Side-chain swaps in a nanobody against a bacterial DnaJ domain-containing protein

Target, a bacterial DnaJ domain-containing protein: MPVPSRDADAYAVLGVEPSASQDEIRRAYRRRVRDAHPDMGGSADAFQAVRDAFEAVGDPESRARYERTRVR

Starting nanobody (VHH), numbered sequentially along the chain: QVQLQESGGGLVQAGGSLRLSCAASGSTDGIFFMGWYRQAPGKEREQVAGILDDGTTKYADSVKGRFTISRDNDTVYLQMNSLKPEDTAVYYCAAAKFSETPPDYIEYYWGQGTQVTVSS

A model of the two together, with the target as the first chain:
């Protein structure tokens, strides 16, 4: 089964449901960014994918825009 | 703001040991990572060791089995055993924390460094 790319579903990258609250998204981001940190052996690609996902859904305005253009 | 102060450097003969300390002060809540880096003259800075707030550690291959990072609250230590002349460098402490304003940015802080010199 192919693993989603960093251009894939932002919720999958963060490990949350698409129905997640903004608080749940923020907590997931903080957990994943520390686990993916390059100075702890994480990959730069994984680290950037987590940051990109948070830019997409990490605040209500961006998330609304993401949802309008999202392909399910 | 976070300030980092290294101590414990010095001159030691090959095969010897040193213990570096780095104390973080200021607004230290939210520090999730601390680490040690080193830079020899004419070379790029390289990571030596890192530790997360959950205790997870990582080491450069060149120091595995000889160096141990540990953390007690806002102080991080580097125990350096079996020192070699190629370990000679300025050693820097670093920390990463999540900012509160703006939230969720990662802020990085550096100490001023401590010299370690290993004579043959």
């Amino acid at each position: 089964m192919p693993v989603p790319s960093r251009d894939a579903d932002a919720y999958a990258v963060l490990g949350v449901e698409p129905s997640a609250s903004q608080d749940e998204i923020r907590r997931a981001y903080r957990r994943r960014v520390r686990d993916a940190h390059p100075d702890m052996g994480g990959s730069a690609d994984a680290f950037q994918a987590v940051r990109d996902a948070f830019e997409a859904v990490g605040d209500p305005e961006s998330r609304a825009r993401y949802e309008r253009t999202r392909v399910r | 703001q976070v300030q980092l102060q290294e101590s414990g450097g010095g001159l030691v003969q090959a095969g010897g040991s040193l213990r570096l300390s780095c104390a973080a002060s200021g607004s230290t809540d939210g520090i999730f990572f601390m680490g040690w880096y080193r830079q020899a003259p004419g070379k790029e800075r390289e990571q030596v060791a890192g530790i997360l707030d959950d205790g997870t550690t990582k080491y450069a291959d060149s120091v595995k089995g000889r160096f141990t990072i540990s953390r007690d609250n806002d102080t991080v230590y580097l125990q350096m055993n079996s020192l070699k002349p190629e370990d000679t460098a300025v050693y820097y402490c670093a920390a990463a924390k999540f900012s509160e304003t703006p939230p969720d940015y990662i802020e990085y802080y550096w100490g001023q460094g401590t010299q370690v010199t290993v004579s043959s």

All structures and binding effects described here are computed, not measured.

Design 1. With p.Asp104Gly in CDR3, predicted affinity increases over the starting nanobody. Asp104 forms salt bridges with target Arg26 and Arg30 and lies against Arg26, Tyr29 and Phe54, whereas glycine keeps only the backbone hydrogen bond to Tyr29. Elsewhere, binder Phe32 gains contact with target Val33, and binder Leu52 and Phe98 with target Arg34, although binder Asp54 loses its salt bridge to Arg34. A smaller, more flexible residue may let the loop settle better against the helix. This design becomes the template.

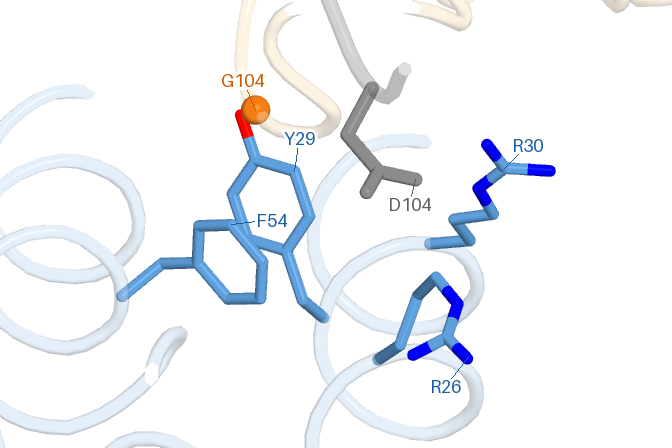
Close-up of p.Asp104Gly, with the old side chain in gray, the new residue in orange and target Arg26, Tyr29, Arg30 and Phe54 in blue. In every panel, a dashed line is a polar contact in that particular model; the discussion ignores those that don't recur across predictions.

Design 2. The combination p.Phe32Tyr + p.Phe33Val + p.Gly50Arg ranks far lower than the template, and no reliable complex emerges. In CDR1, Phe32 had covered target Val33, Arg34 and His37, and Phe33 target Asp39 and Met40, while Gly50 of CDR2 only grazed Met40. Lost aromatic surface or crowding by arginine could be responsible, but the swaps cannot be separated.

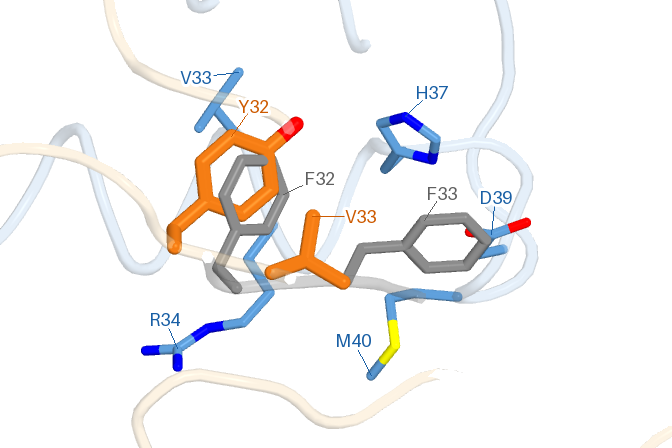
The p.Phe32Tyr and p.Phe33Val swaps, with target Val33, Arg34, His37, Asp39 and Met40.

Design 3. The modelled interaction gets weaker with p.Phe98Ile in CDR3. Phenylalanine spans target Arg30, Val33 and Arg34, but isoleucine reaches only Arg30. A flat ring probably covers valine and the aliphatic stems of the arginines better than a short, branched chain does.

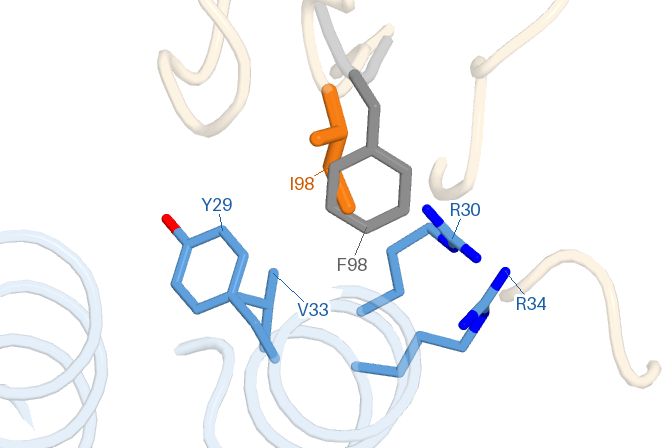
The p.Phe98Ile swap beside target Tyr29, Arg30, Val33 and Arg34.

Design 4. For p.Lys58Tyr in CDR2, the predicted effect is strongly negative. Lysine rests against Met40 and Gly41 in a target loop, and with tyrosine the nanobody can no longer be placed with confidence. A rigid side chain with a polar tip may fit poorly where flexible lysine can adjust.

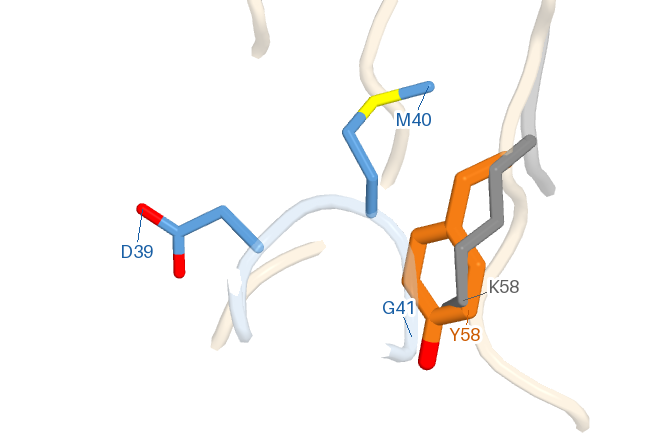
The p.Lys58Tyr swap near target Asp39, Met40 and Gly41.

Design 5. A nanobody carrying p.Asp53Ser in CDR2 is predicted to bind far more weakly. Asp53 makes a salt bridge with target Arg34, which neutral serine cannot reproduce, and the variant has no dependable binding arrangement. This charge pair appears to be an important anchor.

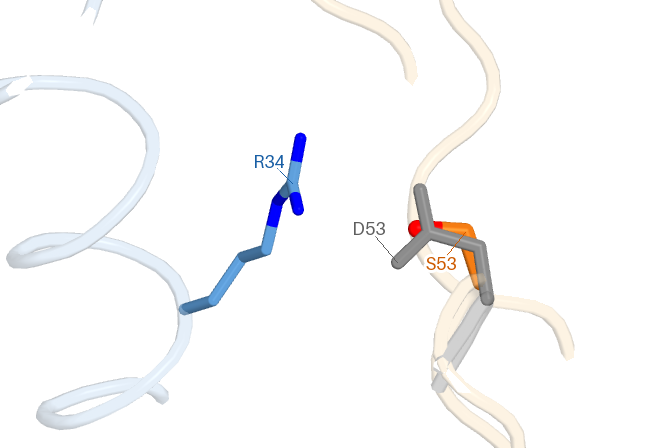
The p.Asp53Ser swap opposite target Arg34.

Design 6. With p.Phe98Leu, predicted affinity decreases. The CDR3 leucine touches target Tyr29 and Arg30 but gives up the ring's contacts with Val33 and Arg34. Binder Asp54 regains its salt bridge to Arg34, which does not make up the difference. As with isoleucine, hydrophobicity alone seems insufficient here.

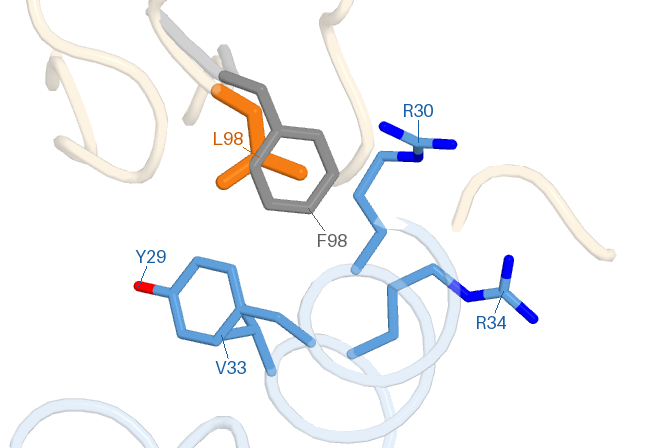
The p.Phe98Leu swap with target Tyr29, Arg30, Val33 and Arg34.

Design 7. The swap p.Ile106Thr in CDR3 ranks much lower. Isoleucine sits on a nonpolar patch formed by target Val33 and Phe47, whereas the threonine variant yields no trustworthy model of the complex. Threonine is smaller and brings a hydroxyl that this patch is probably ill suited to bury.

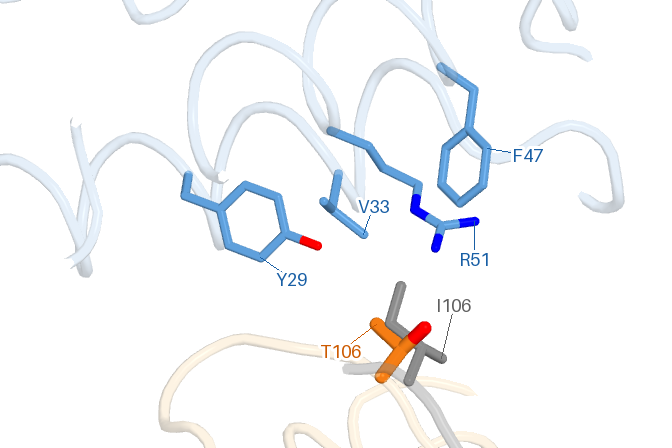
The p.Ile106Thr swap among target Tyr29, Val33, Phe47 and Arg51.

Design 8. The modelled interaction gets far weaker with p.Gly50Trp in CDR2. Glycine lies just within reach of target Met40, and tryptophan leaves the binding mode unresolved. Together with the arginine of design 2, this suggests that a large side chain here takes up space needed by the target loop.

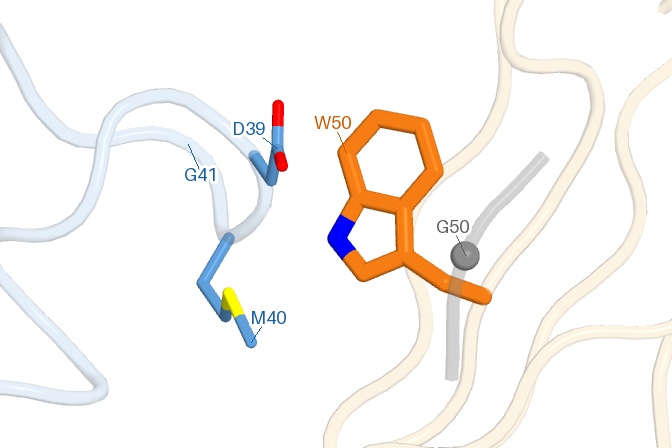
The p.Gly50Trp swap facing target Asp39, Met40 and Gly41.

Design 9. A nanobody carrying p.Lys58Phe in CDR2 is predicted to bind more tightly. Phenylalanine meets the same target residues as lysine, Met40 and Gly41, but offers an uncharged ring that plausibly suits methionine and exposed backbone better. Binder Phe32 shifts from target Val33 and His37 to Met40, and binder Phe33 loses contact with target Asp39. In CDR3, Tyr105 and Tyr108 gain packing against target Arg51 and His37, respectively. The contrast with design 4 points to the tyrosine hydroxyl, rather than the ring, as the obstacle there. This design is the new template.

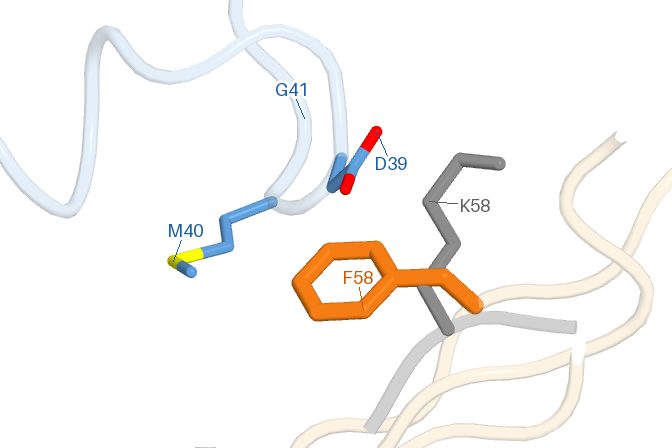
The p.Lys58Phe swap next to target Asp39, Met40 and Gly41.

Design 10. With p.Phe98Val in CDR3, predicted affinity decreases sharply. Valine retains the template's contacts with target Arg30 and Val33 and adds a backbone hydrogen bond to Arg30, while binder Ile106 picks up target His37 and Phe47. These contacts do not explain the drop, although valine offers much less surface than the ring it replaces.

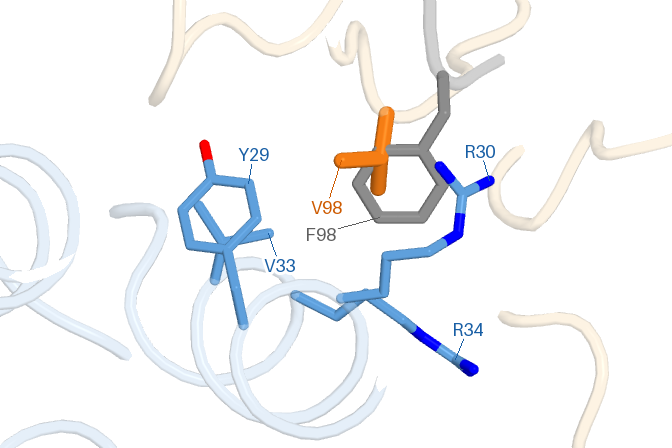
The p.Phe98Val swap alongside target Tyr29, Arg30, Val33 and Arg34.

Design 11. The predicted effect of p.Phe33Met + p.Tyr105Phe + p.Ile106Thr is strongly negative, and no convincing complex forms in the model. In the template, Phe33 of CDR1 contacts target Met40, while in CDR3 Tyr105 packs against and hydrogen-bonds to target Arg51, and Ile106 touches target Val33. Phenylalanine at 105 lacks the hydroxyl for that bond. Thr106 was already strongly unfavorable alone on an earlier template, so the other swaps cannot be judged.

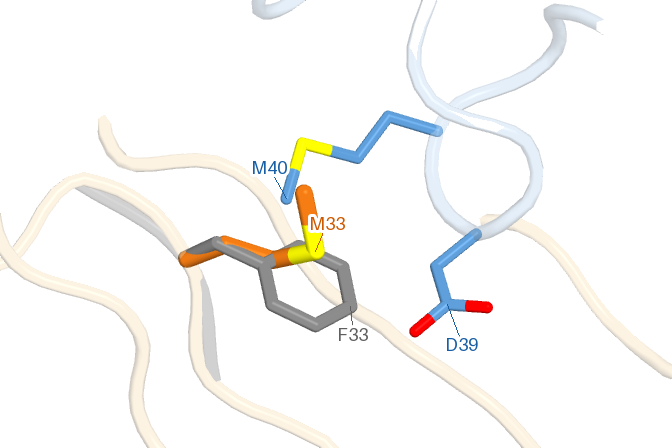
The p.Phe33Met swap, laid onto the earlier design's pose, with target Asp39 and Met40.

Design 12. The set p.Phe32Leu + p.Gly104Tyr + p.Tyr108Glu ranks far lower, with its placement on the target uncertain. Phe32 of CDR1 had contacted target Arg34 and Met40. In CDR3, Gly104 had made the backbone bond to target Tyr29, and Tyr108 had engaged target His37 and Asp39. A smaller residue at 32, bulk at 104 and a negative charge near Asp39 are all possible causes, none isolated here.

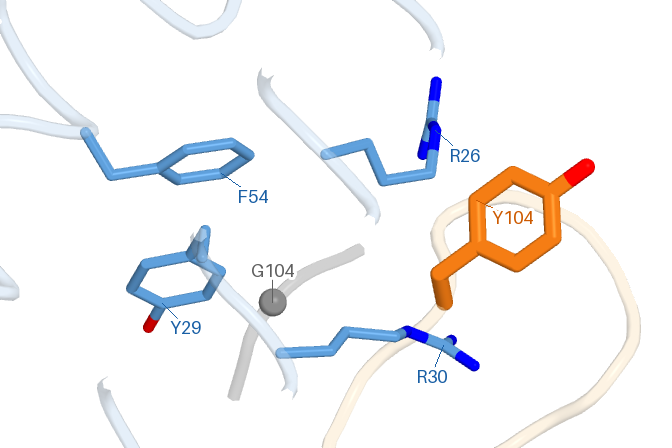
The p.Gly104Tyr swap, laid onto the earlier design's pose, with target Arg26, Tyr29, Arg30 and Phe54.

Design 13. With p.Tyr108Leu in CDR3, the nanobody is predicted to bind much more weakly. Tyrosine lays its ring against target His37 and hydrogen-bonds to Asp39. Leucine has neither ring nor hydroxyl, which may be why the model settles on no clear complex.

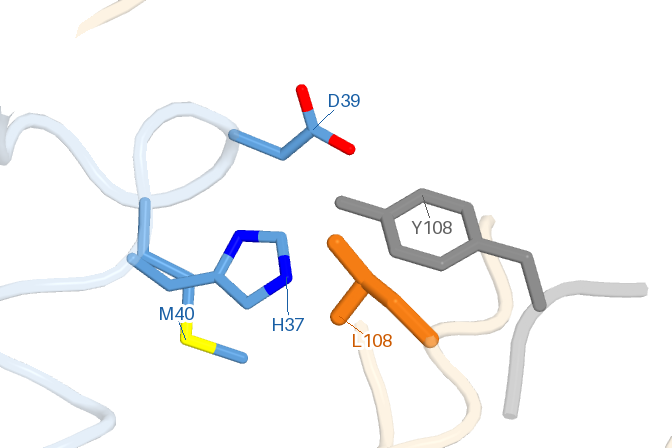
The p.Tyr108Leu swap near target His37, Asp39 and Met40.

Design 14. The modelled interaction gets stronger with p.Pro102Arg + p.Tyr105Trp + p.Ile106Leu, all in CDR3. Neither proline nor arginine at 102 makes steady contact with the target. Trp105 only brushes target Arg51, losing the hydrogen bond that tyrosine made. Leu106 keeps target Val33 and also reaches His37, and binder Phe33 recovers its contact with target Asp39. Better nonpolar packing at 106 is a plausible contributor, but no swap can be credited individually. All three pass into the template.

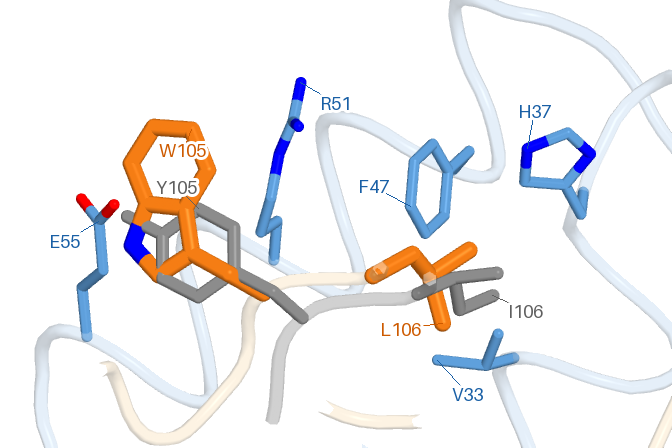
The p.Ile106Leu and p.Tyr105Trp swaps, with target Val33, His37, Phe47, Arg51 and Glu55.

Design 15. For p.Phe58Tyr in CDR2, predicted affinity decreases steeply. Phenylalanine lies on target Met40 and Gly41, and adding only a hydroxyl leaves no credible docked arrangement. This echoes design 4 and suggests that the hydroxyl lacks either room or a hydrogen-bonding partner.

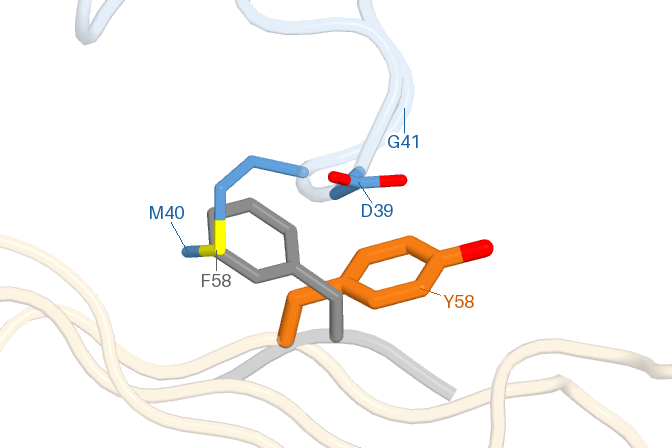
The p.Phe58Tyr swap beside target Asp39, Met40 and Gly41.

Design 16. Made on the current template, p.Phe98Val again ranks far lower. The CDR3 ring now spans target Tyr29, Arg30 and Val33, and this time the valine variant cannot be positioned reliably. Every smaller aliphatic residue tried here is unfavorable, consistent with a need for broad aromatic coverage.

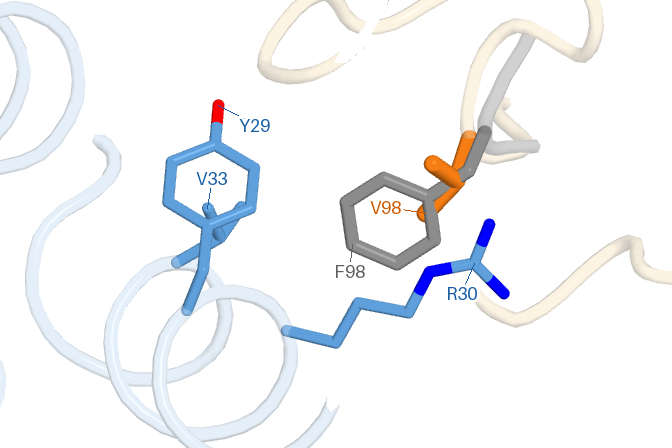
The p.Phe98Val swap, laid onto the earlier design's pose, with target Tyr29, Arg30 and Val33.

Design 17. The predicted effect of p.Leu52Phe in CDR2 is large and negative. Leucine contacts target Met40, whereas phenylalanine gives no well-defined complex. Binder Phe32, Phe33 and Phe58 already surround that methionine, so another rigid ring may overcrowd the site.

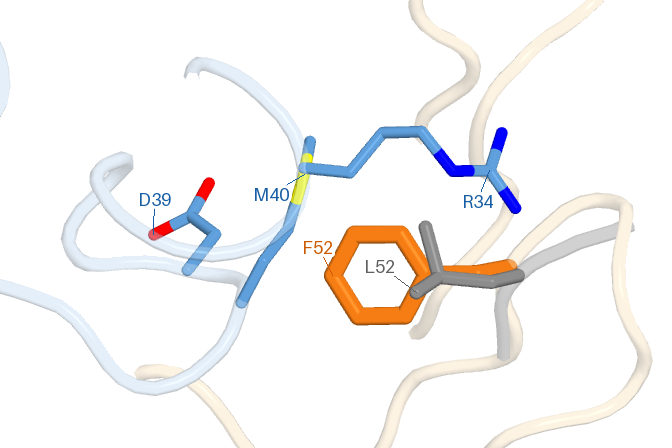
The p.Leu52Phe swap, laid onto the earlier design's pose, with target Arg34, Asp39 and Met40.

Design 18. The modelled interaction gets much weaker with p.Tyr108Gly in CDR3. Glycine removes the side chain that lay against target His37 and hydrogen-bonded to Asp39, and the binding geometry becomes uncertain. As with leucine, the likely cause is the loss of both ring and hydroxyl.

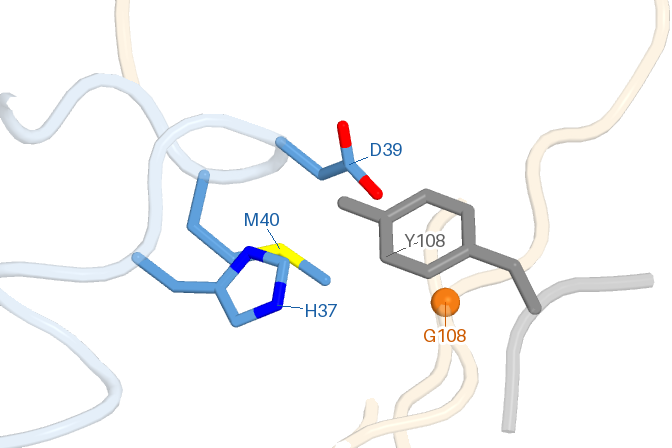
The p.Tyr108Gly swap with target His37, Asp39 and Met40.

The best overall is design 14, which carries p.Lys58Phe + p.Pro102Arg + p.Asp104Gly + p.Tyr105Trp + p.Ile106Leu. It ranks far higher than the starting nanobody, and its interface is predicted with confidence.

Final sequence: QVQLQESGGGLVQAGGSLRLSCAASGSTDGIFFMGWYRQAPGKEREQVAGILDDGTTFYADSVKGRFTISRDNDTVYLQMNSLKPEDTAVYYCAAAKFSETRPGWLEYYWGQGTQVTVSS

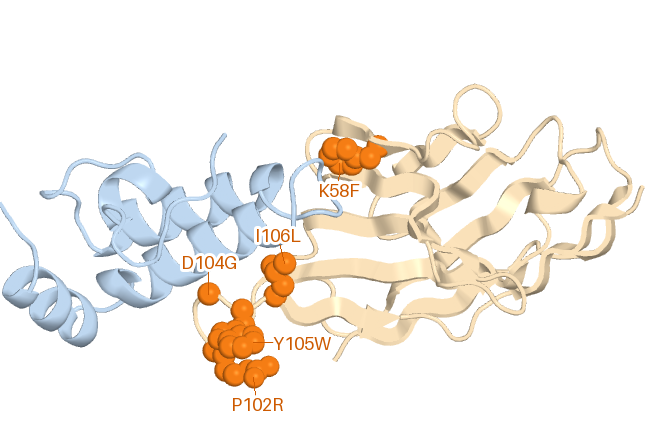
The whole final complex, with the target in pale blue, the binder in pale orange and the side chains that differ from the start as orange spheres.

Around the target's His37 to Gly41 loop, the predictions favor a close-fitting nonpolar enclosure for Met40, supplied by binder Phe32, Phe33, Leu52 and Phe58, with Gly50 left small. Target Asp39 is met by hydrogen bonds from binder Tyr108 and from framework Tyr37 and Gln47, the last to its backbone. The framework pair was never varied, whereas every design replacing Tyr108, whose ring also covers target His37, ranks far lower.

Along the target helix, the predictions favor an aromatic ring at binder position 98 over Tyr29, Arg30 and Val33, and a leucine-sized hydrophobe at 106 against Val33. They also favor an acid at 53 for target Arg34, joined in the final model by binder Asp54. Not every salt bridge helps, since glycine at 104, keeping only its backbone bond to target Tyr29, outranks aspartate. The choices to avoid, according to these models, are tyrosine at 58, threonine at 106, added bulk at 50 or 52, smaller aliphatic residues at 98, and loss of the charge at 53 or the tyrosine at 108.